The site on this DUF6946 family protein from Hyphomicrobiales mixes leucine-rich strands with nearby charged residues, so a binder has to cover a greasy surface without burying unpaired charges. The binder here is a 121-residue nanobody, numbered sequentially along its chain. Every structure and binding outcome below is computed, with no measurement behind it.

Target sequence: MSAIYVPSRGSSDWQRLLADPEKHWRVGYSAVSLAECWEAARGLPNEIRQLLSSVGSSTELLLALPEHKVPLPGSHRGKSQNDLFALIRVGDQTLAAMVEGKVDESFDKPLGEWLVNASAGKRERLAFICDLLGLPQPLPNTIRYQLLHRTASAIIEAQRFKTDMAAMIVHSFSEKRSWYADFAAFVSLFGVDAEPDRLICVRPERTPSLYLGWATGARLGVGSTESSI

Starting nanobody: QWQLVESGGGLVQAGGSLRLSCTASGFTIEDAIIGWYRQTAGNEREWVALILPDGGTYYADSVKGRFTISRDNAKNTVYLQMNSLKPEDTAVYYCTALNLGSKGRASELYWGQGTPVTVSS

A model of the two together, with the target as the first chain:
Amino acid sequence: MSAIYVPSRGSSDWQRLLADPEKHWRVGYSAVSLAECWEAARGLPNEIRQLLSSVGSSTELLLALPEHKVPLPGSHRGKSQNDLFALIRVGDQTLAAMVEGKVDESFDKPLGEWLVNASAGKRERLAFICDLLGLPQPLPNTIRYQLLHRTASAIIEAQRFKTDMAAMIVHSFSEKRSWYADFAAFVSLFGVDAEPDRLICVRPERTPSLYLGWATGARLGVGSTESSI
Amino acid sequence: QWQLVESGGGLVQAGGSLRLSCTASGFTIEDAIIGWYRQTAGNEREWVALILPDGGTYYADSVKGRFTISRDNAKNTVYLQMNSLKPEDTAVYYCTALNLGSKGRASELYWGQGTPVTVSS
């Protein structure tokens, strides 16, 4: 083992980092599922390793930071909170990944709702994000703001740590693949089609190159067969 | 070529203070992620503190409020200031550095050889 990461004594340490533990720390919900999956793996979960296999022959988790915040312009206090930030070696390259855990929760507000009575700061932030991602405005009102800011955060951290690649990965624990359509709509903004369990290059010609992915995980404690301890 | 050298360990009375240093040679710490770990006999290494290139710091609950990690890029050195020491802090302290590398070059993780700290009651 040669990874440096913010260690935890178990998934309960992830709970203390949440903005609202009482609201978000519930069995069968994304925060618990993500924490338990990554802690049990003691490295990259199998479904993440499989997702990454399309972009490199070997993978190694170098650093993982739960509940990672990335400052965004347009507000002195605006930050993008991300469920997990991971630095990963992929072959002879490096990847900065923002990982979003999902079960049945939506990706928060669509852009149309997020923009209602939006301040100049919010509009400036959206313009920054769109420019960073290479997306012309206006975007469809149904696009989820959470996907935008977490993808921007991946690029920002990739630039800061000088990684070769950036990714935003939805680590889904939903049996029904809940909210996959919103992810697919977001991917389509880049002119490519999403596919489950495949990391999709959406911006190959810039450094860092940008990828979006949907990894299928298993939800703990919900009618599933035992797969690991 | 690449080295991390810890210093500043030793014997101290409970309630006292020590400052550990970790000096890098062969690379600059400015873009590296630096950590401190400790190990008691017969146990796994325990994470203590972490400092990111942007200055962000993280601490284990057992040392929070008592230990402070800092860096001096001009001296290529990271410090761990340990205050209000307890006998439970007795361990060998290791410095680590993660240098991510660049395109075509693998990331590199380095460990120091360790510096012993003994806190007597």
């Amino acid at each position: 083992m040669s990874a440096i990461y913010v260690p935890s004594r178990g998934s309960s340490d992830w709970q203390r980092l949440l903005a609202d533990p009482e609201k978000h720390w519930r069995v069968g919900y994304s925060a618990v599922s993500l924490a338990e999956c990554w802690e049990a793996a003691r490295g990259l979960p199998n479904e993440i390793r499989q997702l990454l296999s399309s972009v490199g022959s070997s993978t190694e988790l170098l650093l993982a930071l739960p509940e990672h915040k990335v400052p965004l312009p347009g507000s002195h206090r605006g930050k993008s909170q991300n469920d997990l930030f991971a630095l990963i070696r992929v072959g002879d390259q490096t990847l900065a990944a923002m990982v979003e855990g999902k079960v049945d929760e939506s990706f928060d507000k669509p852009l149309g709702e997020w923009l209602v009575n939006a301040s100049a700061g919010k509009r400036e932030r959206l313009a920054f994000i769109c420019d960073l991602l290479g997306l012309p405005q206006p975007l469809p009102n149904t696009i989820r703001y959470q996907l935008l800011h977490r993808t921007a955060s991946a690029i920002i951290e990739a630039q800061r740590f000088k990684t070769d690649m950036a990714a935003m990965i939805v680590h889904s624990f939903s049996e029904k693949r809940s909210w996959y359509a919103d992810f697919a709509a977001f991917v389509s903004l880049f002119g490519v089609d999403a596919e489950p369990d495949r990391l999709i290059c959406v911006r190959p010609e810039r450094t860092p190159s940008l990828y979006l992915g949907w990894a299928t995980g298993a939800r703990l404690g919900v009618g599933s067969t035992e797969s690991s301890i | 070529q690449w080295q991390l050298v810890e210093s500043g360990g030793g014997l101290v009375q409970a309630g006292g203070s020590l400052r550990l240093s970790c000096t890098a040679s062969g690379f600059t710490i400015e873009d590296a992620i630096i950590g401190w770990y400790r190990q008691t006999a017969g146990n796994e290494r325990e994470w203590v503190a972490l400092i990111l290139p942007d200055g962000g710091t993280y601490y284990a609950d057992s040392v929070k409020g008592r230990f402070t990690i800092s860096r001096d890029n001009a001296k290529n050195t990271v410090y761990l200031q340990m205050n209000s020491l307890k006998p439970e802090d007795t361990a060998v302290y290791y410095c680590t550095a993660l240098n991510l590398g660049s395109k075509g070059r693998a990331s590199e993780l380095y460990w120091g050889q360790g510096t012993p700290v003994t806190v007597s009651s």

At the start, the binder's CDR3 residues Thr96, Leu98 and Leu109 gather around target Ile4, and Leu98 also reaches target Leu62. Binder Ile33 and Leu100 rest against target Phe161, framework Trp47 lies on target Val6 and Pro7, and binder Asp54 forms a salt bridge with target Arg160. Each design is built on, and compared with, the best so far, called the baseline.

Leu100→Phe, in CDR3, ranks about level with the baseline and is not kept. The leucine touches target Leu87 and Phe161, while the ring keeps Leu87 and trades Phe161 for target Thr94, apparently an even exchange.

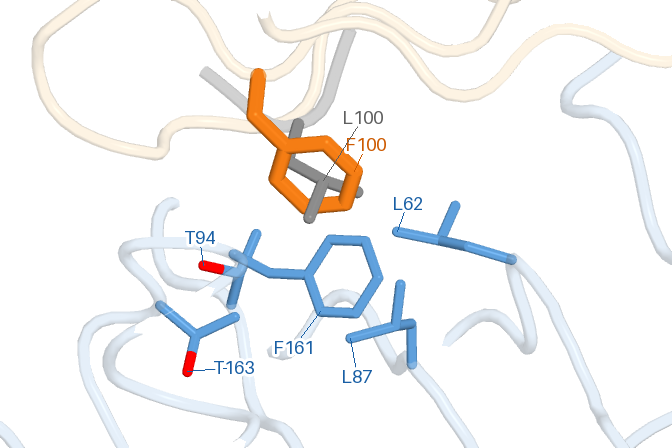
Leu100→Phe near target Leu87, Thr94 and Phe161, with the old side chain gray, the new one orange and target residues blue. In every panel, a dashed line is a polar contact in that particular model; the text goes by what most predictions agree on, which may be fewer bonds.

Leu50→Phe + Ser102→Asn + Lys103→Phe is predicted to bind worse. Leu50, in CDR2, grazes target Ile4, Val6, Leu63 and Leu65, while the two CDR3 residues have no stable partner. The variant cannot be placed reliably, so crowding by the ring at position 50 is only a guess.

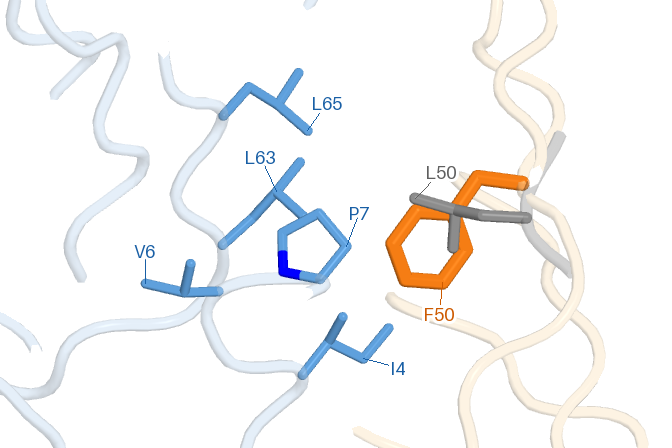
Leu50→Phe among target Ile4, Val6, Leu63 and Leu65.

Leu50→Arg alone is strongly disfavored by the calculation. No dependable complex emerges, but the leucine's target neighbors are all nonpolar, and an arginine there would probably lose water without finding a countercharge.

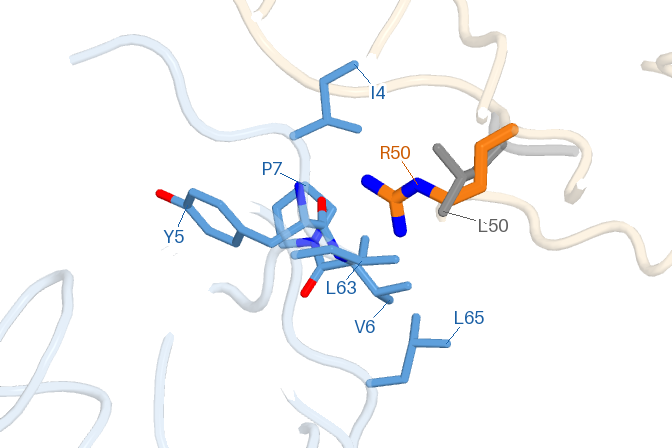
Leu50→Arg, laid onto the earlier design's pose, near target Ile4, Val6, Leu63 and Leu65.

Lys103→Gly leaves the ranking essentially unchanged and is not adopted. The lysine has no lasting contact, the glycine merely brushes target Asp164, and binder Tyr37 gains packing on target Ile4. The lysine side chain seems dispensable.

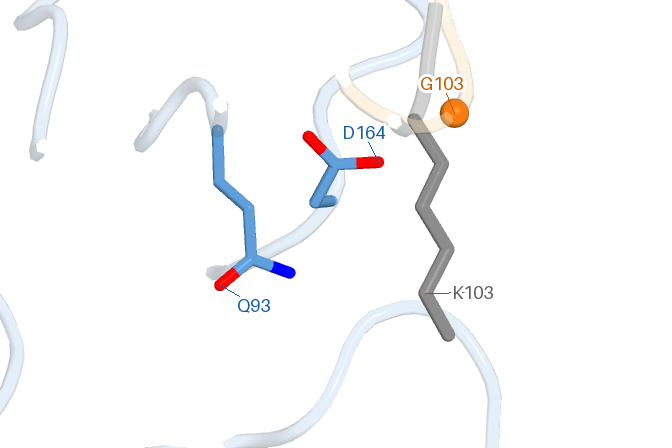
Lys103→Gly with target Gln93 and Asp164.

Asp54→Thr + Ala97→Phe + Lys103→Asn underperforms in silico. Threonine cannot reproduce the salt bridge to target Arg160, and phenylalanine adds bulk where the alanine just reaches target Ile4. Either could hurt, but the modelled pose is too uncertain to tell.

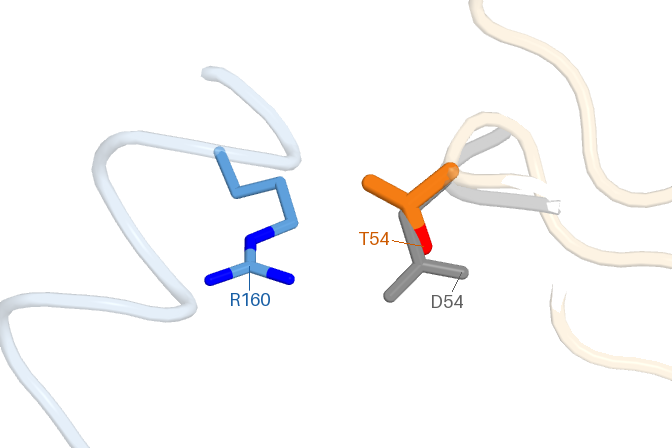
Asp54→Thr, laid onto the earlier design's pose, beside target Arg160.

Tyr58→Lys + Ser107→Ala + Leu109→Ile is predicted to bind better and becomes the baseline. In CDR2, Lys58 lies against target Leu65, which the tyrosine only skimmed. In CDR3, Ala107 firms up a marginal contact with target Leu62, while Ile109 keeps target Ser2 and Ala3 but lets go of Ile4. Closer nonpolar packing on the two leucines may explain the gain, though no replacement is isolated.

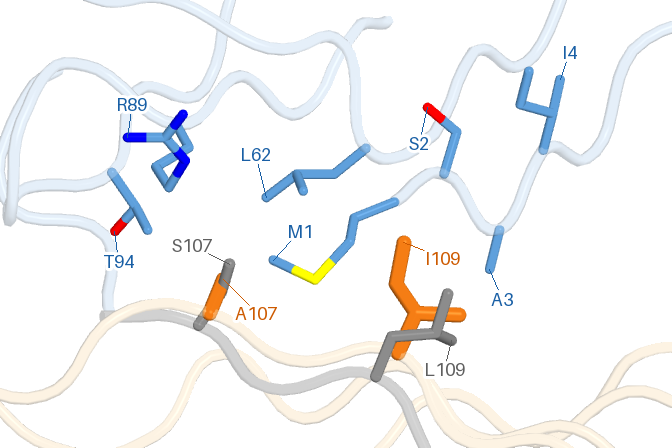
Leu109→Ile and Ser107→Ala near target Ser2, Ala3, Ile4 and Leu62.

Pro53→Val + Asp54→Glu + Ala107→Phe ranks worse. Valine loses the proline's contact with target Phe161, and the longer glutamate still touches target Arg160 but forms no salt bridge. Phe107 adds packing on target Thr94 and Thr163 and a backbone hydrogen bond to target Arg89, while binder Leu100 leaves target Leu87. The added contacts seem not to repay the losses.

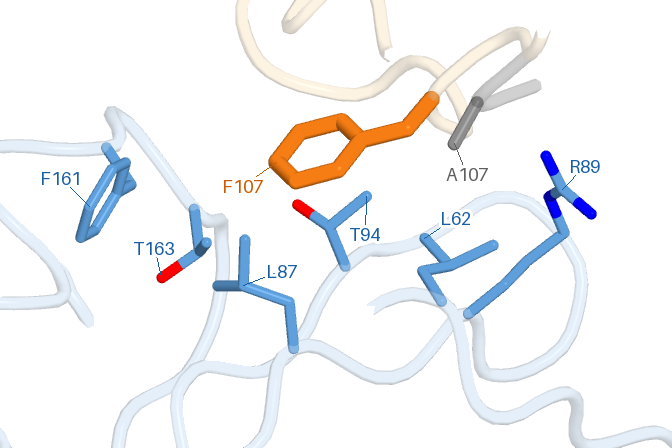
Ala107→Phe with target Leu62, Arg89, Thr94 and Thr163.

Ala106→Pro makes no appreciable difference to predicted binding, and the baseline stands. Both CDR3 residues only graze target Arg89, so the loop appears to tolerate a stiffer backbone without profiting from it.

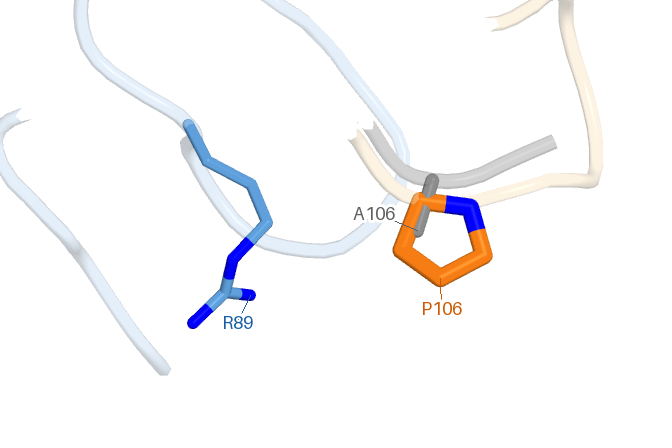
Ala106→Pro beside target Arg89.

Ile33→His + Thr96→Phe + Ile109→Ser is expected to be a much weaker binder. Polar side chains replace the isoleucines that cover target Phe161, from CDR1, and target Ser2 and Ala3, from CDR3. A large ring also replaces a threonine that has no steady contact in this baseline. Lost packing and crowding are both plausible, but there is no trustworthy pose to distinguish them.

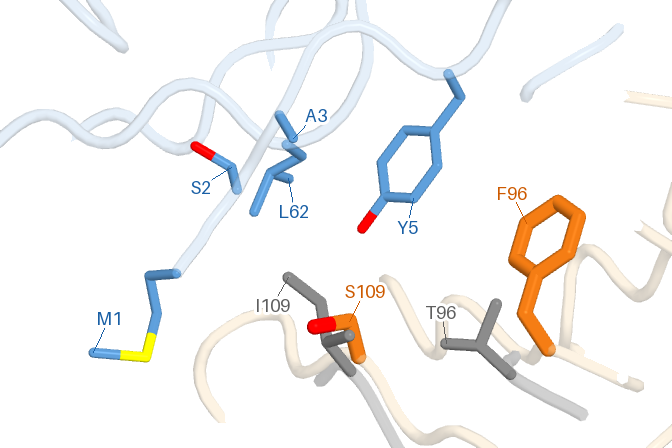
Ile109→Ser and Thr96→Phe near target Ser2, Ala3, Tyr5 and Leu62.

With Thr96→Ala, the design ranks about the same, so threonine stays. The alanine settles against target Ile4 while binder Ile109 loses target Ser2, changes that may cancel.

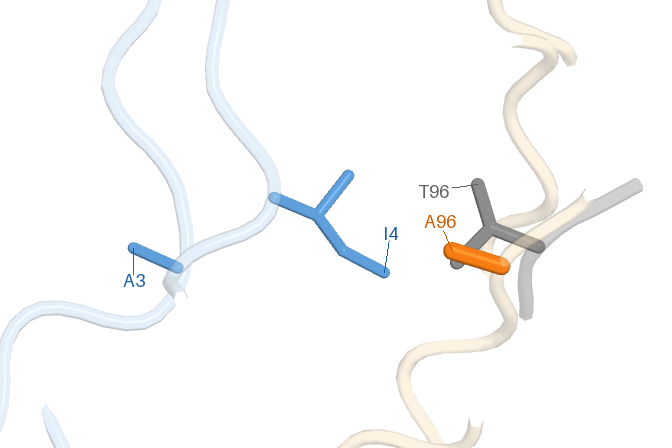
Thr96→Ala with target Ala3 and Ile4.

Ser102→Arg + Ala106→Arg + Ile109→Thr is neither favored nor disfavored and is set aside. Arg106 gains packing and a salt bridge with target Asp92, but it also lies against positive target Arg89, and Arg102 approaches target Lys162. Thr109 gives up target Ser2 and Ala3, and binder Pro53 leaves target Phe161. Repulsion and lost packing may offset the new ion pair.

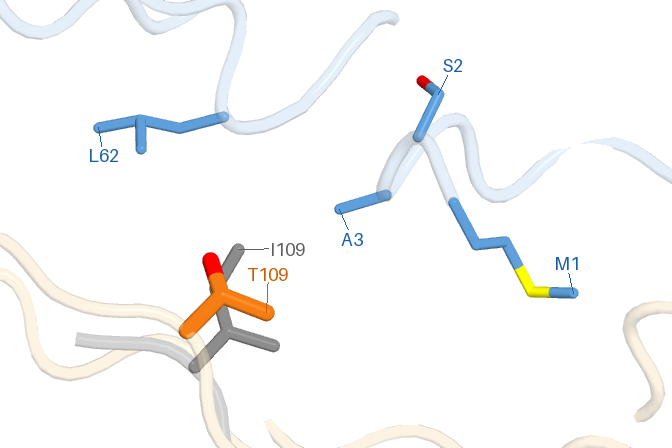
Ile109→Thr near target Ser2, Ala3 and Leu62.

Leu52→Phe is predicted to bind far better and becomes the baseline. This CDR2 leucine scarcely reaches target Arg160 and Phe161, whereas the phenylalanine packs against both target Leu65 and Phe161. Binder Leu50 also closes onto target Val6. The larger, flat ring probably fills a nonpolar gap between strand and helix, and here the gain belongs to a single replacement.

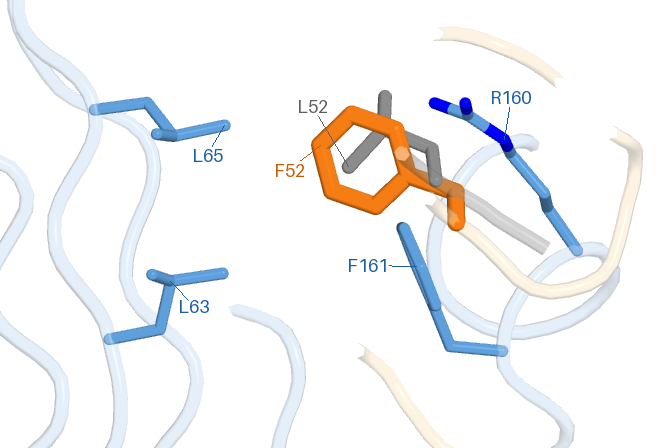
Leu52→Phe among target Leu63, Leu65, Arg160 and Phe161.

Leu50→Val + Ala97→Lys + Ile109→Val ranks far worse. Position 50 shifts from target Val6 to Tyr5. Ile109 by now spans target Ser2, Ala3, Ile4 and Leu62, of which valine retains only Ala3. Binder Tyr37 exchanges packing on target Ile4 for a hydrogen bond to its backbone and, with binder Trp47, moves onto target Tyr5, which Lys97 hardly touches. Shorter side chains and an unpaired charge may together disturb the fit along the target's N-terminal segment.

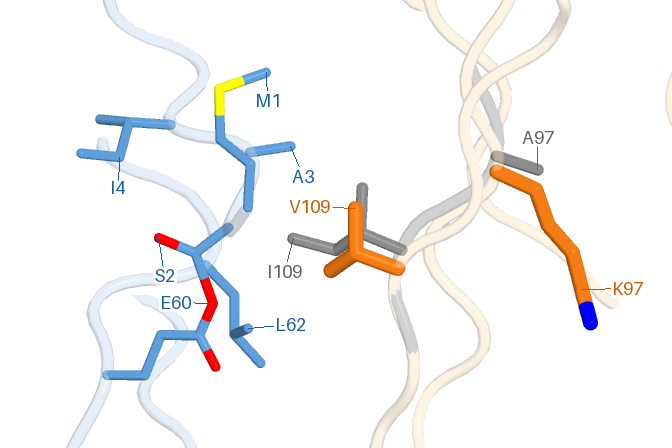
Ile109→Val and Ala97→Lys near target Ser2, Ala3, Ile4 and Leu62.

Leu50→Val + Lys58→Tyr + Leu100→Ile is disfavored by the calculation. Val50 loses target Val6, Tyr58 trades packing on target Leu65 for a faint touch on His68, and Ile100 meets target Thr94 instead of Phe161. Binder Ile109 also slips off target Ile4. Thinner hydrophobic coverage is a likely cause, though the blame cannot be divided.

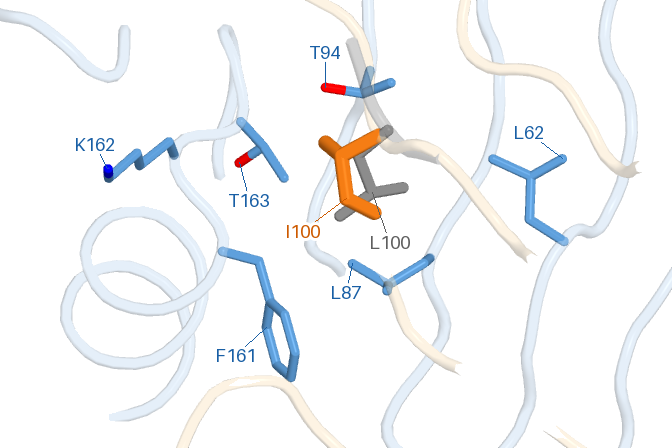
Leu100→Ile with target Leu87, Thr94 and Phe161.

Glu30→Arg + Ala32→Ser + Ile109→Thr performs on a par with the baseline in silico and is not carried forward. Neither CDR1 position engages the target before or after. Thr109 loses all of the isoleucine's packing, and binder Leu50 loses target Val6, so the contacts do not explain why the ranking holds.

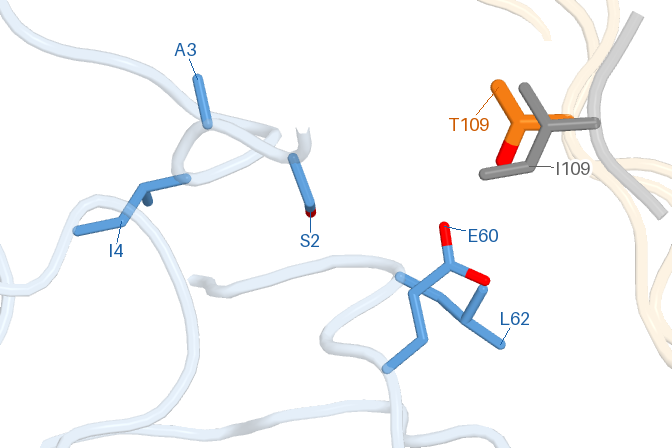
Ile109→Thr near target Ser2, Ala3, Ile4 and Leu62.

Gly56→Glu + Leu98→Ile + Lys103→Gly outperforms the baseline in silico and is kept. Glu56 gives CDR2 another salt bridge to target Arg160, where glycine made no contact. Ile98 holds target Leu62 and extends to Tyr5 and Leu63, while position 103 remains unengaged. In exchange, binder Glu46 loses its salt bridge to target Arg9, Lys58 leaves target Leu65, and Ile109 leaves target Ile4. Since Lys103→Gly was neutral on an earlier baseline, the other two replacements are the likelier contributors.

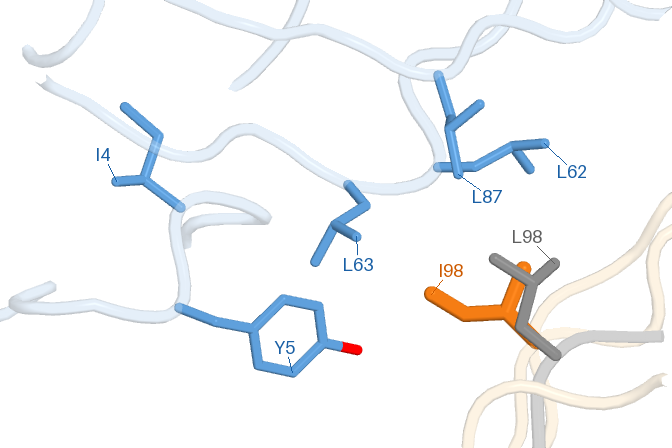
Leu98→Ile among target Tyr5, Leu62 and Leu63.

This last design is the best overall and is predicted to bind far better than the start. It carries Leu52→Phe + Gly56→Glu + Tyr58→Lys + Leu98→Ile + Lys103→Gly + Ser107→Ala + Leu109→Ile.

Final nanobody: QWQLVESGGGLVQAGGSLRLSCTASGFTIEDAIIGWYRQTAGNEREWVALIFPDGETKYADSVKGRFTISRDNAKNTVYLQMNSLKPEDTAVYYCTAINLGSGGRAAEIYWGQGTPVTVSS

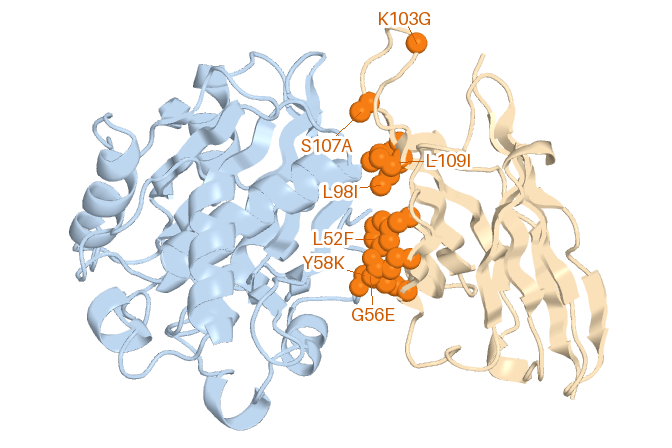
The whole final complex, with the target pale blue, the binder pale orange and side chains that differ from the start as orange spheres.

The predictions favor a binder that surrounds target Phe161 with nonpolar side chains and offers carboxylates to neighboring Arg160. An aromatic ring at binder position 52 has the clearest support, joined by Ile33, Pro53 and Leu100, while Asp54 and Glu56 supply the charge. On the strands, the branched aliphatic side chains of binder Ile98 and Ile109 cover target Leu62, although position 109 can tolerate threonine. The target's N-terminal segment is held by binder Tyr37, Thr96 and Ile98 at Tyr5, binder Trp47 at Val6 and binder Trp111 at Met1. Framework Glu44 adds a salt bridge to target Arg42.

The predictions also favor keeping leucine at binder position 50 and, above all, avoiding arginine there. Designs that replace binder Asp54, enlarge Ala97, or make Ile33 and Ile109 polar together all rank worse, though these warnings rest on combined replacements. Extra contacts near target Arg89 bring no computed gain in the designs that also give up packing on target Phe161.